# Reading mutations in a minibinder against an HscB homolog

The target is the co-chaperone protein HscB homolog.

Target sequence: MDYFELYELPESFSVDEKTLKAKFYQLSKKYHPDFYANEDEAKQQEILELSTLNNKAYQTLSNPARRTEYILQLHGLLADGDKHKLAPGFLMEMMEINEALMEIEDQPAFNAIKMQIAGMDNELEKELSTAISAYETDDEATKLSQLNSIKDIYYRQKYLLRIKDTLNTFAARL

Starting binder: MSVYEELQALYRAGRYPEVFATSVAYQADIAEDDLRAVRRLTRQAAASIPPDDAESRELRRRLILQSGFFPSDDDQ

All structures and effects here come from computation, and none has been confirmed by experiment.

## 1. Y26->E

With Y26->E, the binder is expected to bind far less tightly than the starting design, our first baseline. Y26, in binder helix 2, rests against target K83. Glutamate could in principle pair with that lysine, but the mutant cannot be reliably placed on the target. The broad aromatic surface probably matters more here than an opposite charge.

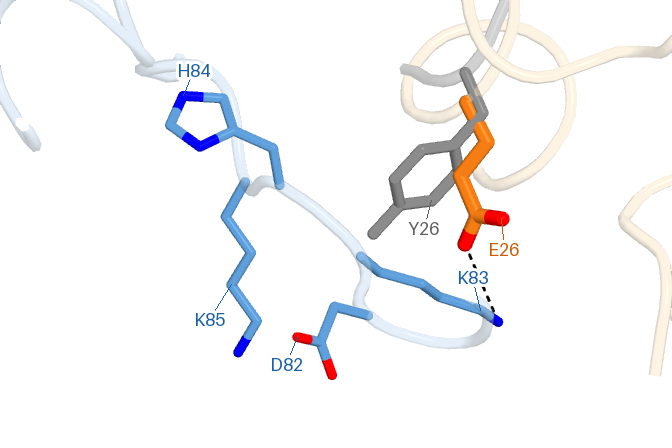
Y26->E near target K83, H84 and K85, with the old side chain gray, the new one orange and target residues blue. Dashes in these pictures mark polar contacts in a single prediction; a bond that most other predictions lack is treated as absent in the text.

## 2. Y26->E and Q27->A

Y26->E with Q27->A is a probable impairment, and a large one. Besides losing the tyrosine, helix 2 gives up the Q27 side chain, which hydrogen-bonds to target N98 and Y159. No dependable binding mode emerges, but that was already true of Y26->E alone, so we cannot tell what the alanine costs.

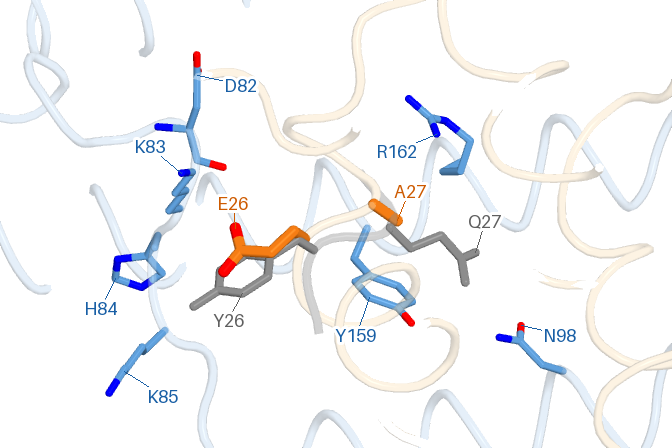
Y26->E and Q27->A laid onto the baseline pose, near target K83, N98, Y159 and R162.

## 3. Y26->H

Predicted binding goes down sharply with Y26->H. Histidine keeps a ring where tyrosine met target K83, yet the binder's placement again becomes uncertain. A smaller, more polar ring is apparently a poor substitute as a surface for the lysine to lie on.

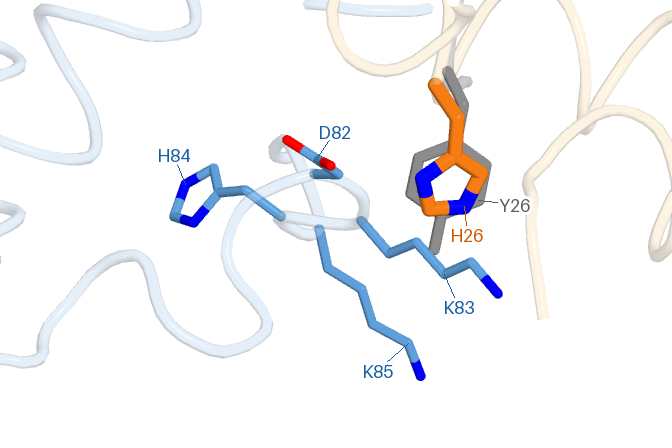
Y26->H laid onto the baseline pose, beside target D82 through K85.

## 4. A28->M

The A28->M mutant is modelled as a badly compromised binder. A28, in helix 2, tucks against target K158 and Y159, whereas methionine yields no convincing complex. The likely reason is space: alanine's methyl group lets two helices approach closely, and a long side chain could hold them apart.

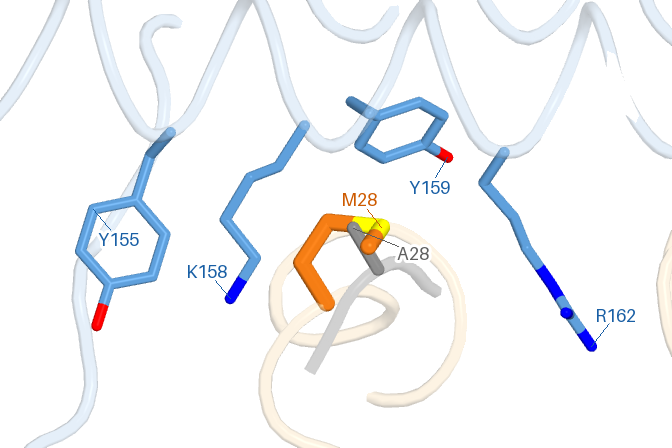
A28->M with target Y155, K158, Y159 and R162.

## 5. A25->F

With A25->F, expect much weaker binding. A25 in helix 2 only grazes target L86, L91 and Y159, so a larger hydrophobic residue looks reasonable on paper. The mutant finds no well-defined position, though, which suggests that the rigid ring does not fit the available space.

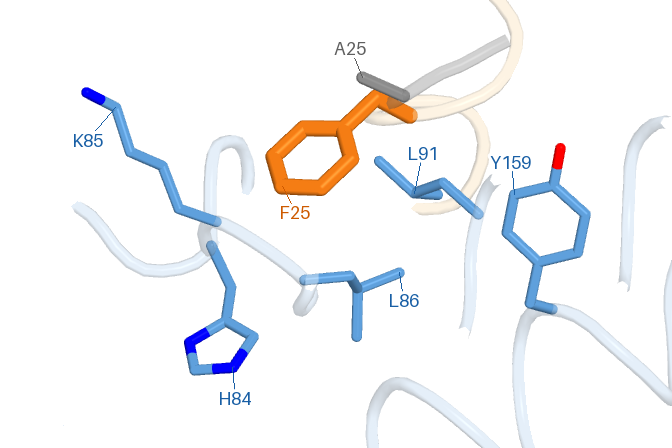
A25->F laid onto the baseline pose, near target L86, L91 and Y159.

## 6. Q27->F

Q27->F is a probable large improvement and becomes the baseline. Glutamine's hydrogen bonds to target N98 and Y159 disappear. Phenylalanine keeps the packing against Y159 and the backbone hydrogen bond to target R162, and now lies against R162 as well. Elsewhere, binder F69 loses touch with target T166.

Tyrosine and arginine both offer flat surfaces that suit an aromatic ring, and that packing seems to outweigh the lost polar contacts.

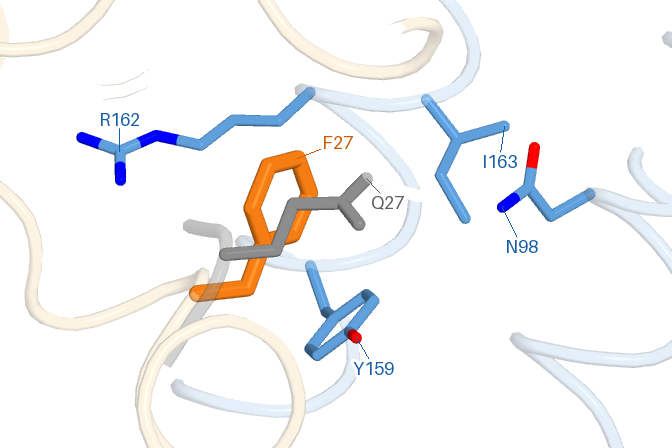
Q27->F among target N98, Y159, R162 and I163.

## 7. D29->K

Computed binding drops steeply with D29->K. In the baseline, D29 at the end of helix 2 leans on target K83 and hydrogen-bonds to target Y155 and the backbone of H84. The lysine mutant has no trustworthy pose. Its side chain cannot accept hydrogen bonds, and its charge may be unwelcome next to K83.

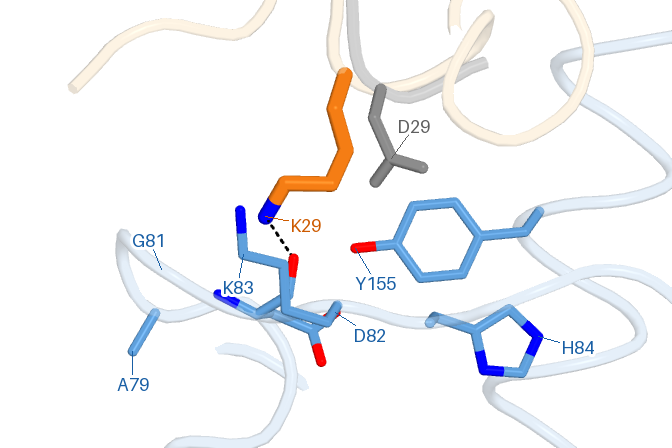
D29->K near target D82, K83, H84 and Y155.

## 8. A25->Q and R61->E

The mutant carrying A25->Q and R61->E is predicted to be an improved binder, and both mutations join the baseline. Where alanine hardly reached the target, Q25 contacts target K85 and L91 and hydrogen-bonds to the backbone of L86. In binder helix 4, R61 had a salt bridge to target E99, while E61 has no lasting partner.

A flexible side chain with a polar tip plausibly fits position 25 where phenylalanine did not, but the mutations arrive together, so neither can claim the gain.

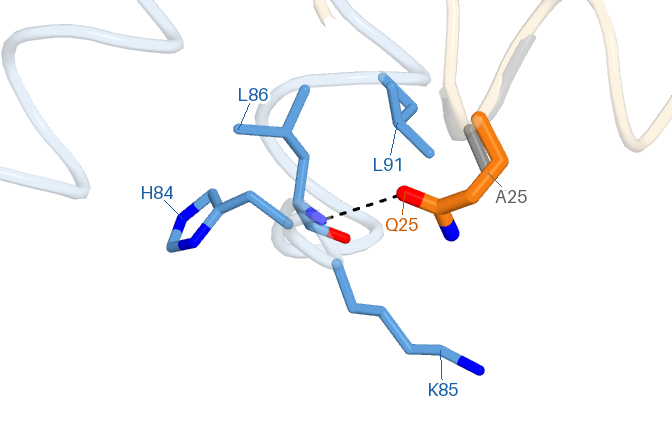
A25->Q beside target H84, K85, L86 and L91.

## 9. F27->Y

With F27->Y, the binder is expected to hold on far less tightly. The ring still meets target Y159 and R162, and its backbone bond to R162 survives. However, binder A28 loses its own backbone bond to R162 and binder D29 stops packing against target Y155, while binder F69 picks up Y159. Accommodating the hydroxyl may shift helix 2, though these changes hardly explain so large a drop.

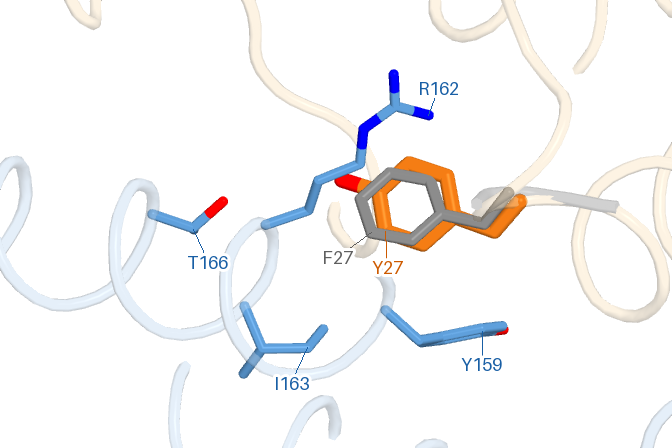
F27->Y with target Y159, R162, I163 and T166.

## 10. D29->Q

D29->Q is a probable improvement on this target and is carried forward. Glutamine gives up the hydrogen bond to target Y155, but stays against K83 and Y155, keeps the bond to the H84 backbone and adds packing with H84. Its extra length and neutral amide may suit this target loop better.

Nearby contacts reshuffle too. Binder M1 gains a backbone hydrogen bond to target K83 as binder V3 leaves it, and binder Y26 trades target H84 for K85.

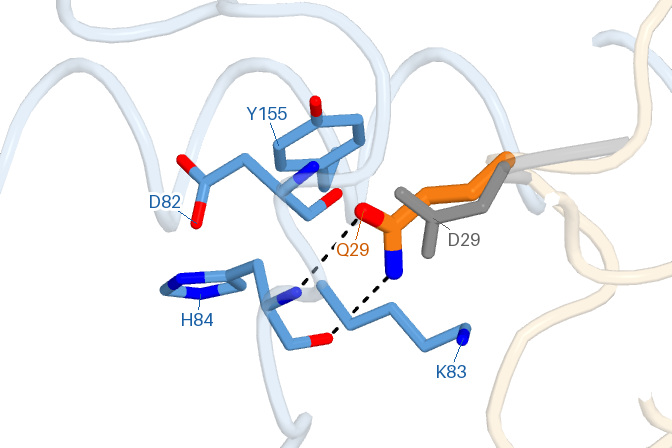
D29->Q near target D82, K83, H84 and Y155.

## 11. Q29->Y

With Q29->Y, predicted binding falls a long way. Tyrosine retains target K83, Y155 and the bond to the H84 backbone, but no longer packs with H84. Binder M1 loses its bond to K83, and binder A28 comes away from target K158. New contacts, including binder F27 with target I163, do not compensate. The ring may be too bulky to let its neighbors sit properly.

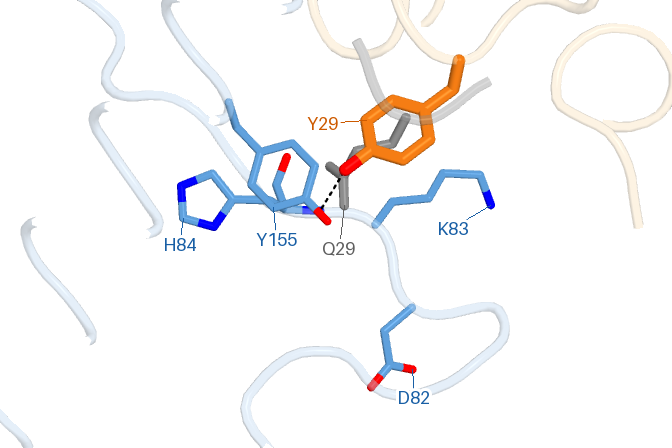
Q29->Y beside target D82, K83, H84 and Y155.

## 12. F27->Q and Q29->A

The F27->Q, Q29->A mutant is modelled as a weaker binder. Q27 still reaches target Y159 and R162 and adds a hydrogen bond to the Y159 backbone. A29, however, loses glutamine's hold on target K83 and H84 and merely brushes D82, Y155 and R162. Binder M1 and L65 also lose target K83 and E99, respectively. Either mutation could contribute to the decline.

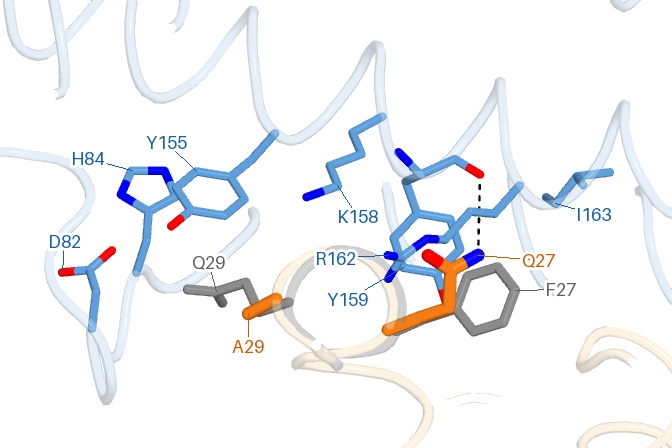
F27->Q and Q29->A with target H84, Y155, Y159 and R162.

## 13. F69->I

With F69->I, the binder is expected to bind about as tightly, and the baseline keeps F69. This helix 4 ring spans target N98, L101, T166 and F170. Isoleucine packs only against N98, but its backbone hydrogen-bonds to T166. Binder Q29 also gains a bond to the target D82 backbone, and binder D75 a salt bridge to target R173, which may offset the lost packing.

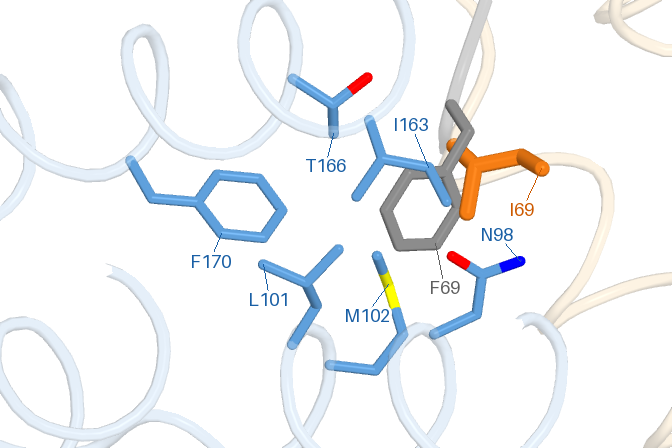
F69->I among target N98, L101, T166 and F170.

## 14. Q25->V

Q25->V is a probable major impairment. Valine still touches target L91 but loses K85 and the hydrogen bond to the L86 backbone, and binder Y26 loses K85 too. Taken with the phenylalanine result, this suggests that position 25 benefits from reach and a polar tip more than from hydrophobicity.

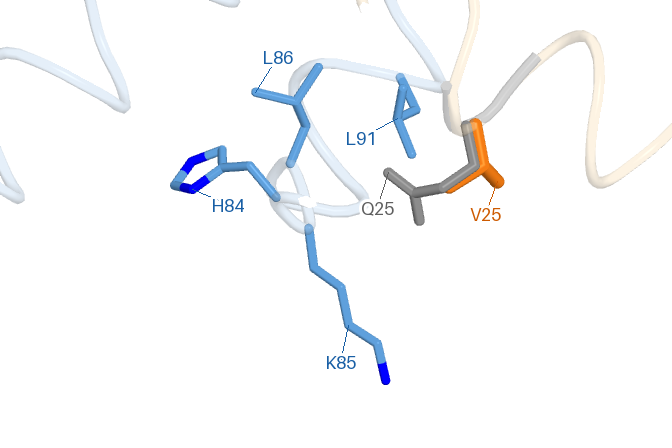
Q25->V beside target K85, L86 and L91.

## 15. S2->R and R62->F

Computed binding goes down with S2->R and R62->F. Near the binder's N-terminus, S2 skimmed target K83, and arginine finds no stable partner. In helix 4, R62 had only a glancing contact with target E99, whereas F62 settles against target M95. Meanwhile binder L65 loses E99, and binder F69 loses target L101 and F170, despite some gains elsewhere. The new ring may unseat helix 4, but its effect cannot be separated from that of R2.

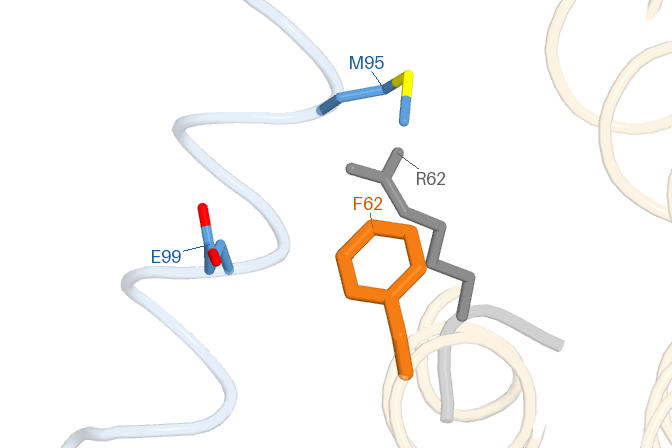
R62->F near target M95 and E99.

## 16. E6->Q

The E6->Q mutant is predicted to be a poorer binder. In helix 1, the salt bridge from E6 to target K83 becomes an ordinary hydrogen bond. Other contacts shift as well, with binder Y26 gaining target H84 and binder F69 losing target F170. Since glutamate and glutamine are nearly the same shape, the missing charge is the likeliest cause.

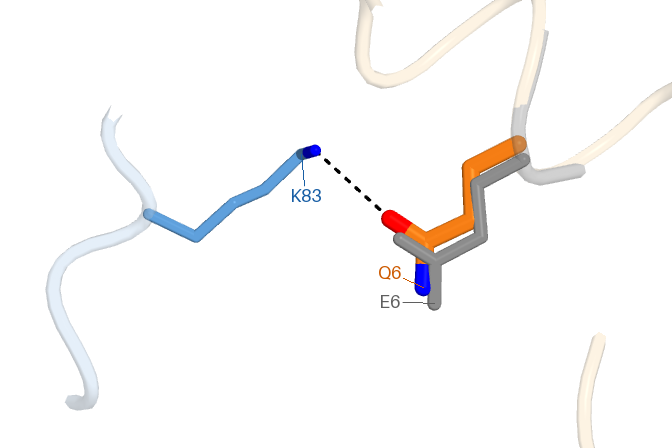
E6->Q next to target K83.

## 17. A28->Y

With A28->Y, binding is expected to be much weaker. Tyrosine keeps alanine's packing partners, target Y155, K158 and Y159, and reaches L86 and the H84 backbone too. But position 28 loses its backbone hydrogen bonds to target K158 and R162, binder Q29 loses H84, and binder M1 loses target K83. As with methionine, bulk here seems to spoil a close fit.

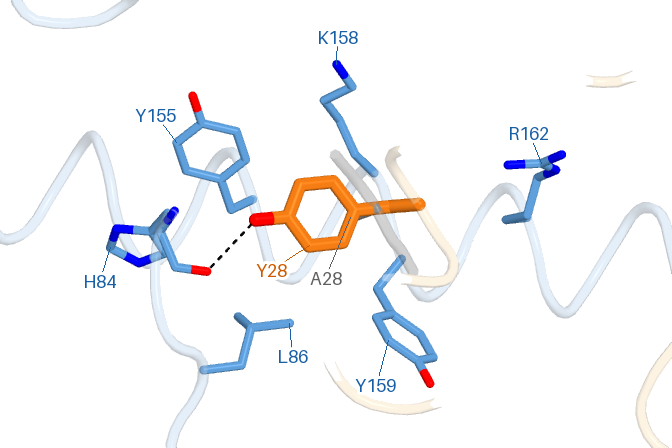
A28->Y among target H84, L86, Y155, K158, Y159 and R162.

## What this target wants

The best design combines A25->Q, Q27->F, D29->Q and R61->E, and is predicted to bind far better than the start.

Final binder: MSVYEELQALYRAGRYPEVFATSVQYFAQIAEDDLRAVRRLTRQAAASIPPDDAESRELRERLILQSGFFPSDDDQ

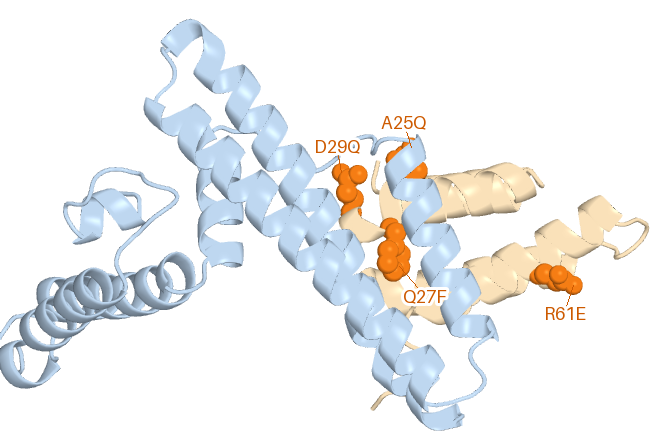
The final complex, with the target pale blue, the binder pale orange and side chains that differ from the start as orange spheres.

The predictions favor an interface built on binder helix 2, which touches both the target's K83 to L86 loop and its Y155 to R162 helical stretch. They prefer tyrosine at 26 against target K83 and K85, phenylalanine at 27 against target Y159 and R162, and a small alanine at 28. Glutamines at 25 and 29 supply both packing and hydrogen bonds to the target loop's backbone, and a negative charge at binder position 6 complements K83.

Hydrophobic contacts complete the modelled site: binder F20 and V24 meet target M95, while binder L65 and F69 cover the area around target N98, with isoleucine tolerated at 69.

On the binder, the predictions argue against bulk at 28, glutamate or histidine at 26, an added hydroxyl at 27, valine or phenylalanine at 25, and lysine or tyrosine at 29.